Mutating a nanobody against NHE-RF2-like

The target was the Na(+)/H(+) exchange regulatory cofactor NHE-RF2-like from Oncorhynchus.

Target sequence: MATVELLPRLCHMVKGELGYGFNLHSDRTRRGQFIRSVDPGSPAQHADLRSRDRLVEVNGVNIEALRHSEVVAFIRGGGDETRLLVVDAETDELFKRLGVTPTSTHVKV

Starting nanobody, numbered sequentially along the chain: QVQLQESGGGLEQAGDSLRLSCAASGLTSNIVLSGWFRQAPGKEREFVAYILTRDGSIYYTNSVKGRFTISRDNAKNTVYLQMNSLKPEDTAVYYCARVAKRRRGGESEFEAYWGQGTQVTVSS

Modelled complex:
């Protein structure tokens, strides 16, 4: 069953023995920090983090102005859990068209 | 041609209620989102509430949840915002919007249609 989301998603995950289970990537063709992959069975997968999601916030802080290494360090500095606010490509385009920055206050309740 | 007209704005006291209306004409079948947004002086436009056409899901920004109610009358092509327990922080120009989705070369493309805005001012 297909799920279409036109909203930011708040993915809350707690580290497992092998970490969170996702890879973060800077893409030269698109500005920002993106989820490259999500390991099967990982905390990231259970939190519904998806390949190609764009990362907007970490633990309530907008990270769009940060470089890749800074974002990685910021996530690591949050201890054993993290809350990632992400948008898929369609949601990203919608919010840009509306002129509204995605925030955790825009998530479905 | 899509045209949107907001009405119902005005000057209110804190704690008062106000109902905004947004009548639309010329809507197409590809409208995916209808809603209310606001912009206070010196601030970015923020969403207030919207309804997704596909399943009728409703979303509110946290600061209005429990106080504002969005609704629609599809027969009249009208969307409403019932604003209860108004606060000075709700002072803004309120815009209604409709968003159409088109597919172009396999990608989604959105078109936003906006009303002219209606001023809501809440004094303490």
């Amino acid at each position: 069953m297909a799920t279409v989301e036109l909203l930011p998603r708040l993915c809350h995950m707690v580290k497992g023995e092998l970490g969170y289970g996702f890879n973060l990537h800077s893409d030269r063709t698109r500005r920002g920090q993106f989820i490259r992959s999500v390991d099967p069975g990982s905390p990231a997968q259970h939190a519904d983090l998806r390949s190609r999601d764009r990362l907007v916030e970490v633990n309530g802080v907008n990270i769009e102005a940060l470089r890749h290494s800074e974002v990685v360090a910021f996530i690591r500095g949050g201890g054993d859990e993290t809350r990632l606010l992400v948008v898929d490509a369609e949601t990203d385009e919608l919010f840009k068209r509306l002129g509204v920055t995605p925030t955790s206050t825009h998530v479905k309740v | 041609q899509v045209q949107l007209q907001e009405s119902g704005g005005g000057l209110e006291q804190a704690g008062d209620s106000l109902r905004l209306s947004c009548a639309a004409s010329g809507l197409t079948s590809n409208i995916v989102l209808s809603g209310w947004f606001r912009q206070a002086p010196g601030k970015e436009r923020e969403f207030v509430a919207y309804i997704l056409t596909r399943d009728g899901s409703i979303y509110y920004t946290n600061s209005v949840k429990g106080r504002f109610t969005i609704s629609r009358d599809n027969a009249k092509n009208t969307v409403y915002l019932q604003m209860n327990s108004l606060k000075p922080e709700d002072t803004a120009v309120y815009y209604c919007a409709r968003v159409a989705k088109r597919r172009r070369g396999g990608e989604s493309e959105f078109e936003a249609y906006w009303g002219q805005g209606t001023q809501v001012t809440v004094s303490s």

All structures and binding effects described here were computed, and none was measured.

1. The first mutant was L52I/Y59A/A112P. In the binder's CDR2 loop, L52 grazed target L6 and Y59 rested against target L7 and K108, while A112 in CDR3 just reached target R97. Set against the starting design, the mutant was predicted to be a far stronger binder, and it became the baseline. I52 now sat against target L6 and P112 against target R97, while A59 kept only faint contacts. In the binder's framework, R45 gained target V100, and F47 traded target H106 for F95 and T105. Proline may have stiffened CDR3 and alanine may have let the binder settle differently, but no single mutation could be credited.

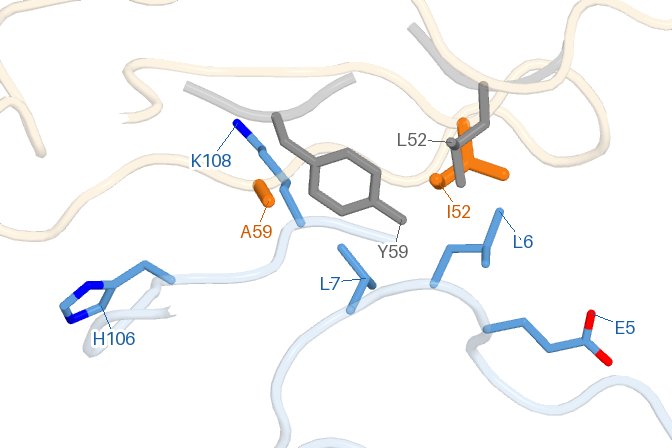
Y59A and L52I near target L6, L7, H106 and K108, with old side chains gray, new ones orange and target residues blue. Dashes in these pictures mark polar contacts in a single prediction; only those that persist from model to model count as bonds in the text.

2. V32Y/G56N/F110N/P112D spanned all three binder loops. V32 lay against target L6, G56 brushed target K108 and P112 met target R97. Binder F110 nestled among target L6 and the helix residues E90, E93, L94 and R97, with a backbone hydrogen bond to R97. The predicted outcome for binding was a large loss, and the baseline stood. No reliable pose emerged, though a small polar asparagine would plausibly cover little of the surface that the phenyl ring had buried.

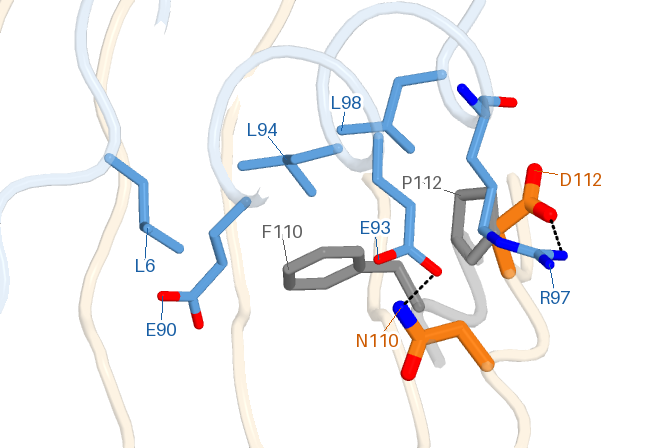
F110N and P112D beside target L6, E90, E93, L94 and R97.

3. I52W/A59V/F110E/P112Y enlarged binder I52, A59 and P112, which respectively touched target L6, skimmed L7 and H106, and met R97. It also put an acid in place of binder F110 on the helix. This mutant was expected to bind far less tightly than the baseline and was dropped. It could not be placed with confidence. Repulsion from target E90 and E93 was one possible cause, and crowding by the larger side chains another.

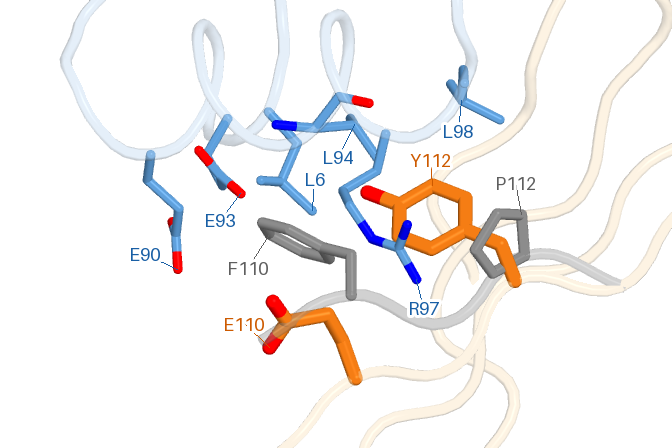
F110E and P112Y overlaid on the baseline pose, with target E90, E93, L94 and R97.

4. V32P/R103I/P112L replaced binder V32, next to target L6, binder R103, just within reach of target E90, and binder P112, against target R97. The modelled hold on the target was much weaker, so the baseline remained. P32 still met target L6, I103 had no stable partner, and L112 reached both target R97 and L98. Binder R45 and F47, however, lost the contacts gained in the first mutant. The extra packing by leucine may have come at the price of a poorer fit elsewhere.

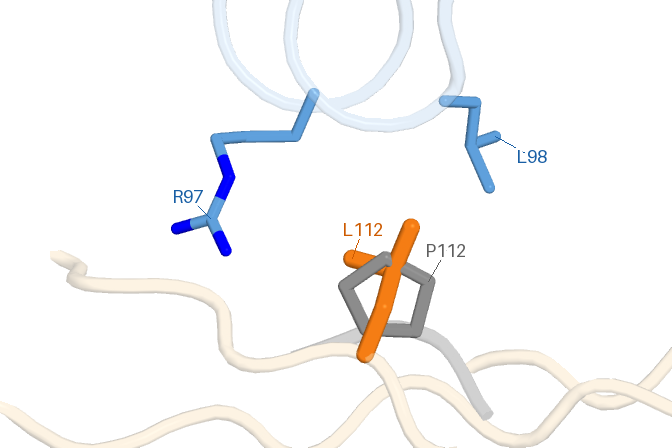
P112L beside target R97 and L98.

5. G56D/F110D/P112I placed aspartates at binder G56, which skimmed target K108, and binder F110, which lay on the target helix, and exchanged the proline facing target R97. With these mutations, predicted affinity fell sharply, and none was kept. The pose was uncertain, but aspartate at binder position 110 would probably both give up hydrophobic packing and bring a negative charge close to two target glutamates.

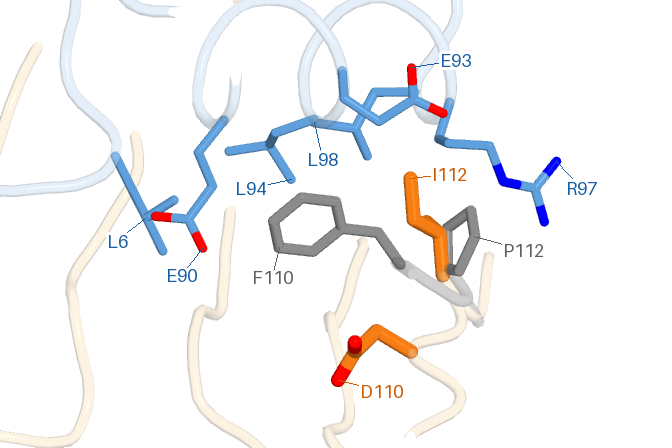
F110D and P112I overlaid on the baseline pose, near target E90, E93, R97 and L98.

6. Next came Y50D/S57M/S108Q/P112A. Binder Y50 hydrogen-bonded to the backbone of target L6 and leaned on L7 and F95, while binder S57 grazed target L7, K108 and V109. Binder S108 hydrogen-bonded to target E90, and binder P112 adjoined target R97. Compared with the baseline, the mutant was computed to be a much weaker binder and was set aside. Without a dependable pose, the cause stayed open. Glutamine may have been too long to reproduce the serine's bond, or alanine may have loosened CDR3.

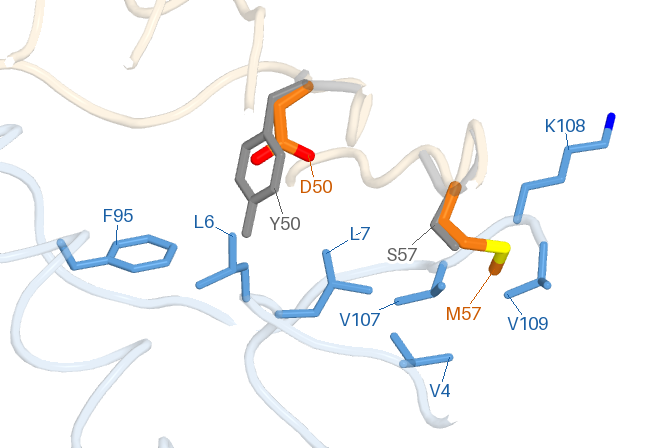
Y50D and S57M overlaid on the baseline pose, with target L6, L7, F95 and K108.

7. Y50F/A59Q/V99L/P112Q removed the hydroxyl from the tyrosine bonded to target L6 and lengthened the alanine near target L7 and H106. It also altered binder V99, against target L94 and L98, and binder P112, against target R97. The computed result was a large loss of binding, leaving the baseline in place. No trustworthy contacts were available to explain it. Even a conservative swap such as valine to leucine changes shape, and here it came with loss of the proline's rigidity.

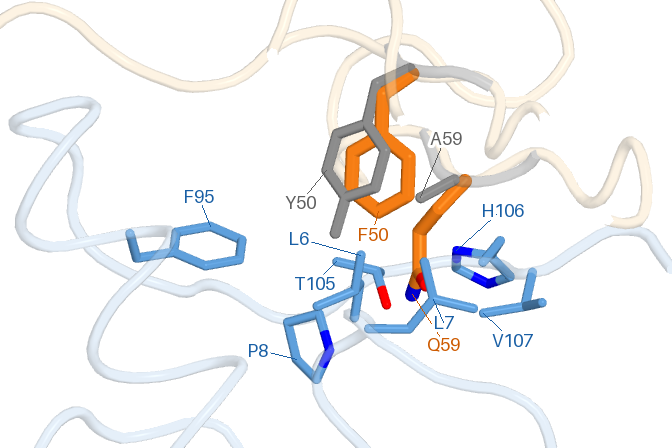
Y50F and A59Q overlaid on the baseline pose, with target L6, L7, F95 and H106.

8. L33Y/Y50I/F110D changed binder L33 in CDR1, which lightly touched target L94, along with binder Y50 by target L6, L7 and F95 and binder F110 on the helix. The mutant was expected to bind much less tightly than the baseline and was discarded. Its placement was unresolved, but it shared a likely liability with earlier mutants: an acid where an aromatic ring had faced target E90 and E93.

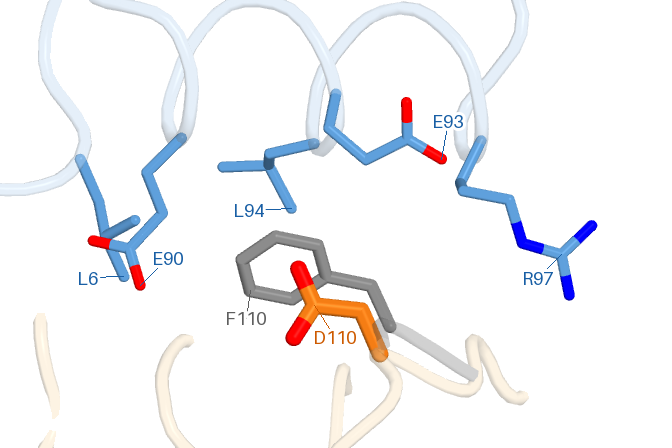
F110D overlaid on the baseline pose, among target L6, E90, E93, L94 and R97.

9. I52L/S57A/I58G/P112E altered binder I52, against target L6, binder S57, loosely near target L7, K108 and V109, and binder P112, against target R97. Binder I58 shared a backbone-to-backbone hydrogen bond with target K108. The predicted grip on the target was far weaker, and the baseline was retained. The pose shifted, with L52 meeting target L7, A57 meeting target K108 and E112 forming a salt bridge to target R97. G58 lost the backbone bond, and binder R45 left target V100. Flexible glycine may have unsettled the backbone pairing, and the new salt bridge evidently did not make up for the combined changes.

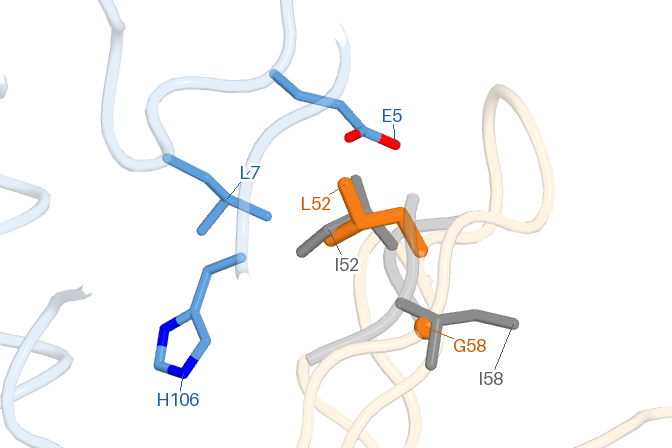
I52L and I58G near target E5, L7 and H106, with the old binder overlaid on the new pose.

10. L33I/S57Q/I58E/K101Y replaced two marginal binder contacts, L33 near target L94 and S57 near target L7, K108 and V109. It also replaced binder I58, backbone-paired with target K108, and binder K101, salt-bridged to target E90. Affinity was predicted to drop steeply, so nothing was carried forward. No pose was convincing, but tyrosine could not have supplied the lysine's positive charge, which may have accounted for part of the loss.

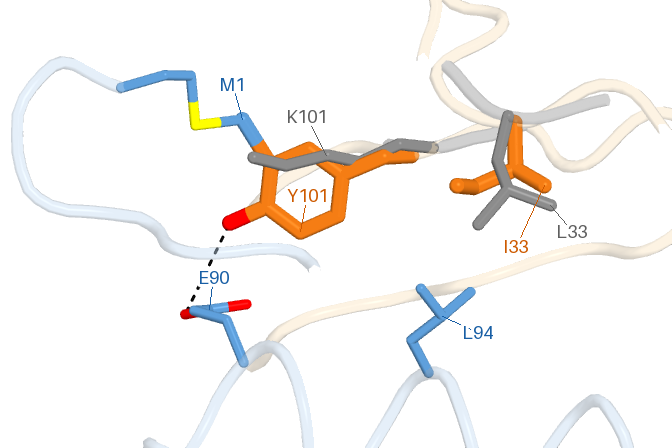
K101Y and L33I with target M1, E90 and L94.

11. R54N/S57W/I58D lay wholly in CDR2. Binder R54 formed a salt bridge with target E5, binder S57 skimmed target L7, K108 and V109, and binder I58 paired with the backbone of target K108. Set against the baseline, this was a far weaker binder in the prediction and was not adopted. W57 spread across target L7, V107 and K108, but N54 and D58 made no lasting contact, and the framework contacts rearranged. Losing the backbone bond again suggested that binder position 58 mattered more than added bulk next door.

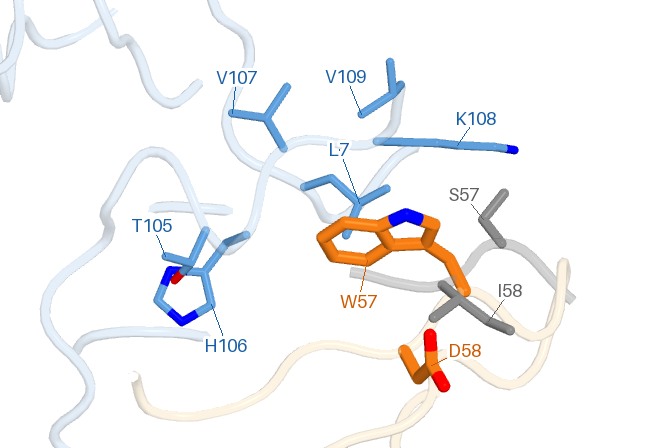
S57W and I58D beside target L7, H106, V107 and K108.

12. S34M/Y50G/R54S/E107K changed binder S34 and E107, neither of which had a steady partner. It also removed binder Y50, which engaged target L6, L7 and F95, and binder R54, which bridged to target E5. The predicted outcome for binding was an improvement, and this mutant became the baseline. M34, G50 and K107 made no stable target contact, and S54 only grazed target E5. Binder I52 moved from target L6 to L7, and binder A59 closed onto that leucine too. Binder F47 lost target F95, and binder T61 lost a hydrogen bond to target T103. Removing the tyrosine may have let CDR2 fit closer around target L7, but the contacts did not clearly explain the gain.

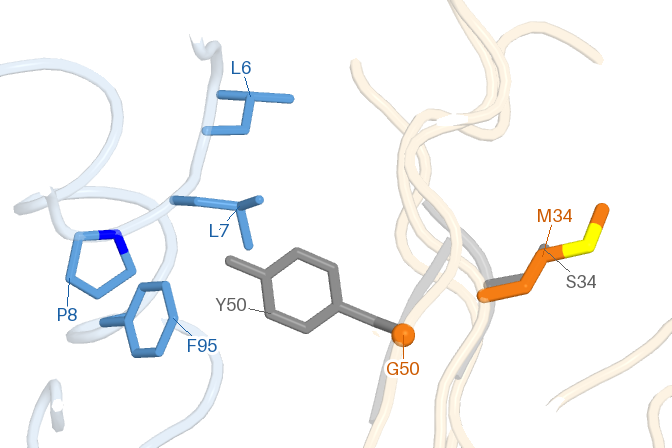
Y50G and S34M with target L6, L7, P8 and F95.

13. L33M/K101L/P112V replaced binder L33, now faintly touching target L98, the lysine bridged to target E90 and the proline against target R97. The mutant was expected to bind far less tightly than the new baseline, which stayed. M33 reached target L6 and L94, V112 met target L98, and L101 scarcely touched target E90, whose salt bridge passed to binder R103. Binder V99 lost its packing with target L98, as did binder F110 with target R97. CDR3 therefore seemed to sit less well on the helix despite the substitute bridge.

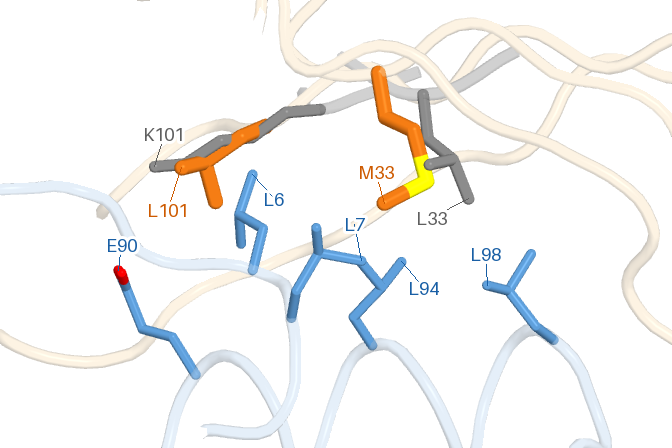
L33M and K101L near target L6, E90, L94 and L98.

14. S57A/I58L/A100P changed binder S57, which brushed target K108 and V109, binder I58, backbone-bonded to target K108, and binder A100, which had no steady contact. The modelled hold on the target was stronger, and all three mutations entered the baseline. L58 preserved the backbone bond, A57 lightly touched target V107 and K108, and P100 had no stable partner. Packing against target L98 passed from binder V99 to P112. The added proline may have helped shape CDR3, although its effect could not be separated from those of the CDR2 mutations.

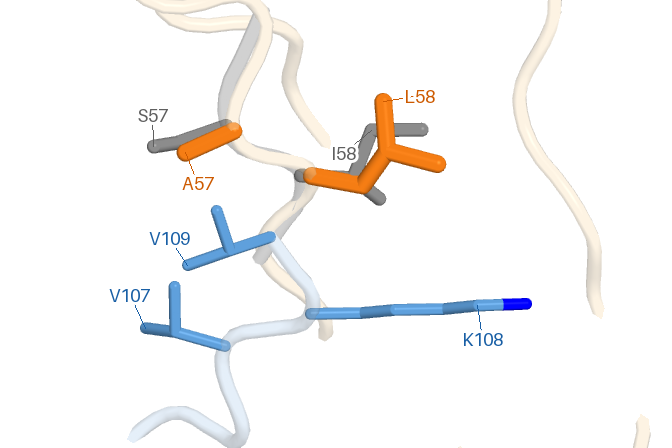
I58L and S57A beside target V107, K108 and V109.

15. S108N/F110Q/P112F altered the binder's CDR3 along the target helix, where S108 hydrogen-bonded to target E90, F110 covered target E90, E93, L94 and R97, and P112 met target R97 and L98. Computed affinity decreased greatly, and the baseline was kept. There was no reliable pose to inspect. An aromatic ring at binder position 112 apparently could not stand in for the one at 110, at least in this combination.

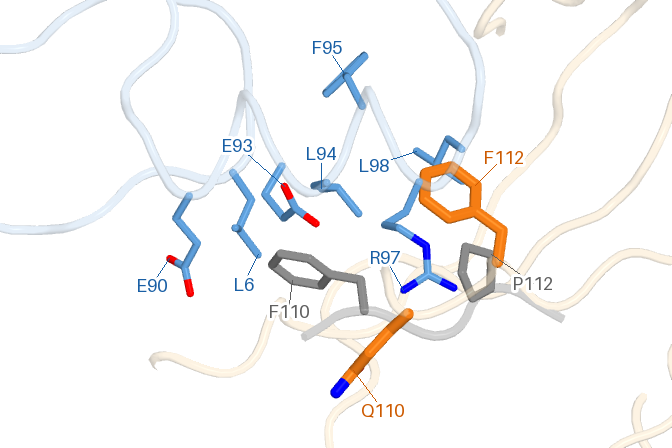
F110Q and P112F overlaid on the baseline pose, with target E90, E93, L94, R97 and L98.

16. V32W/A59D/S108T/F110W replaced binder V32 and A59, which rested on target L6 and L7 respectively, together with the serine bonded to target E90 and the phenylalanine on the helix. Relative to the baseline, the mutant was predicted to be a much weaker binder and went no further. Its pose was uncertain. The tryptophans may have crowded the space around target L6, and aspartate would have been a poor neighbour for the hydrophobic target L7.

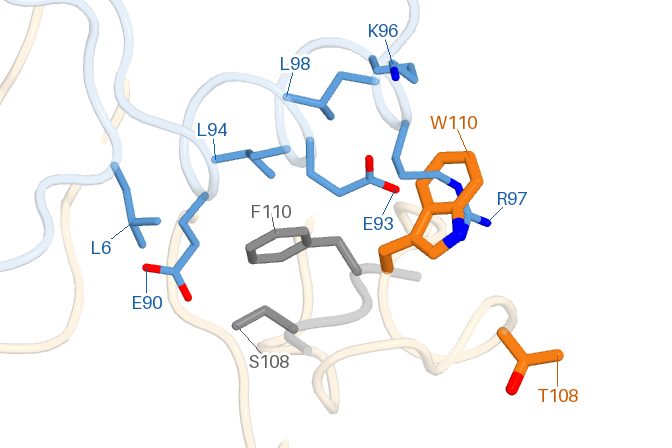
F110W and S108T overlaid on the baseline pose, near target L6, E90, E93, L94 and R97.

17. L58V/A59P/V99I/F110L made nonpolar swaps at four binder sites: L58, paired with target K108, A59 on target L7, V99 on target L94, and F110 across target L6 and the helix. The predicted effect on binding was a large loss, so the baseline held. No confident placement was found. Leucine lacks the flat face of phenylalanine, and proline might have distorted the strand beside the backbone bond, suggesting that shape mattered as well as hydrophobicity.

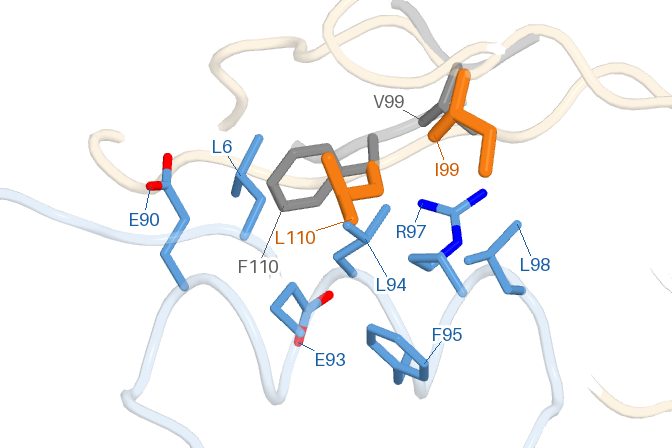
F110L and V99I overlaid on the baseline pose, with target L6, E90, L94, R97 and L98.

18. I52G/L58Y/K101N/P112M changed the binder residues that respectively touched target L7, paired with target K108, bridged to target E90 and lay against target R97 and L98. The mutant was expected to bind much less tightly than the baseline and was rejected. With no dependable pose, the cause could only be inferred: a hydrophobic side chain, a positive charge and a backbone constraint had all been removed at once.

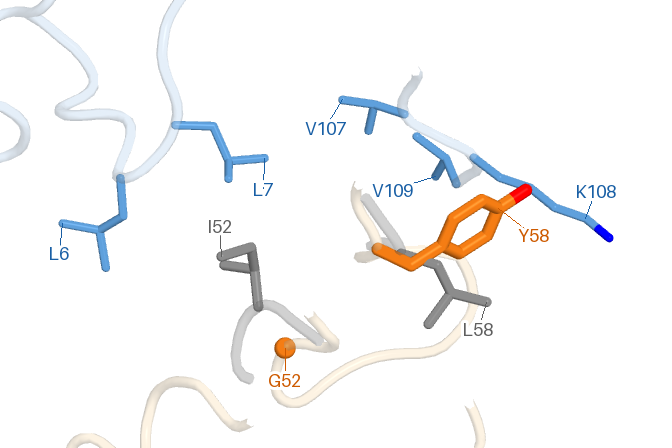
L58Y and I52G overlaid on the baseline pose, near target L6, L7, V107 and K108.

The best design overall was mutant 14, which was predicted to bind far more strongly than the starting nanobody and had a confidently modelled interface. It carried S34M/Y50G/L52I/R54S/S57A/I58L/Y59A/A100P/E107K/A112P.

Final sequence: QVQLQESGGGLEQAGDSLRLSCAASGLTSNIVLMGWFRQAPGKEREFVAGIITSDGALAYTNSVKGRFTISRDNAKNTVYLQMNSLKPEDTAVYYCARVPKRRRGGKSEFEPYWGQGTQVTVSS

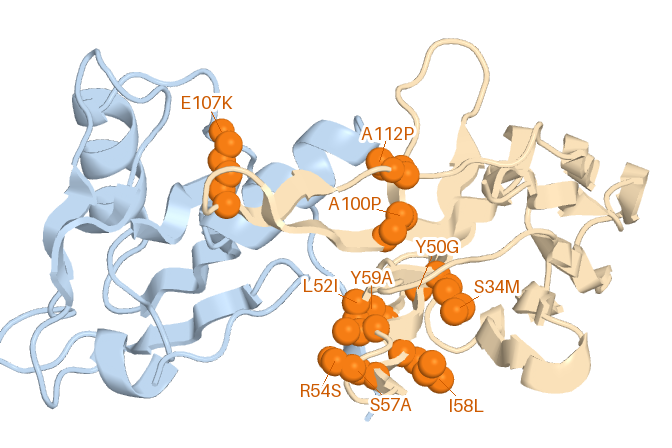
The whole final complex, with the target pale blue, the binder pale orange and side chains that differ from the start as orange spheres.

Against the target helix from E90 to L98, the predictions favored a CDR3 that combined close packing with complementary charge. Binder F110 supplied a flat aromatic ring, V99 a compact hydrophobic contact with target L94, and P112 a rigid contact with target R97 and L98. Binder K101 offered a positive charge and S108 a short hydrogen-bonding side chain to target E90. Every mutant that replaced binder F110, P112 or K101 had much lower predicted affinity, although each carried other mutations too.

On the target's loops and strand, the predictions favored modest nonpolar side chains: binder V32 against target L6, binder I52 and A59 against target L7, and leucine or isoleucine at binder position 58. The backbones of binder L58 and Y60 paired with target K108 and H106, respectively. The binder's framework completed the surface, with F37, R45, F47 and W114 together covering target L98, V100 and T105.

The predictions disfavored combinations that put a polar, acidic or differently shaped residue at binder position 110, put glycine or an acid at 58, or removed the charge at 101 or the proline at 112. Binder Y50 and R54 were dispensable in one combination, and new salt bridges or bulkier contacts did not rescue mutants that disturbed the fit elsewhere.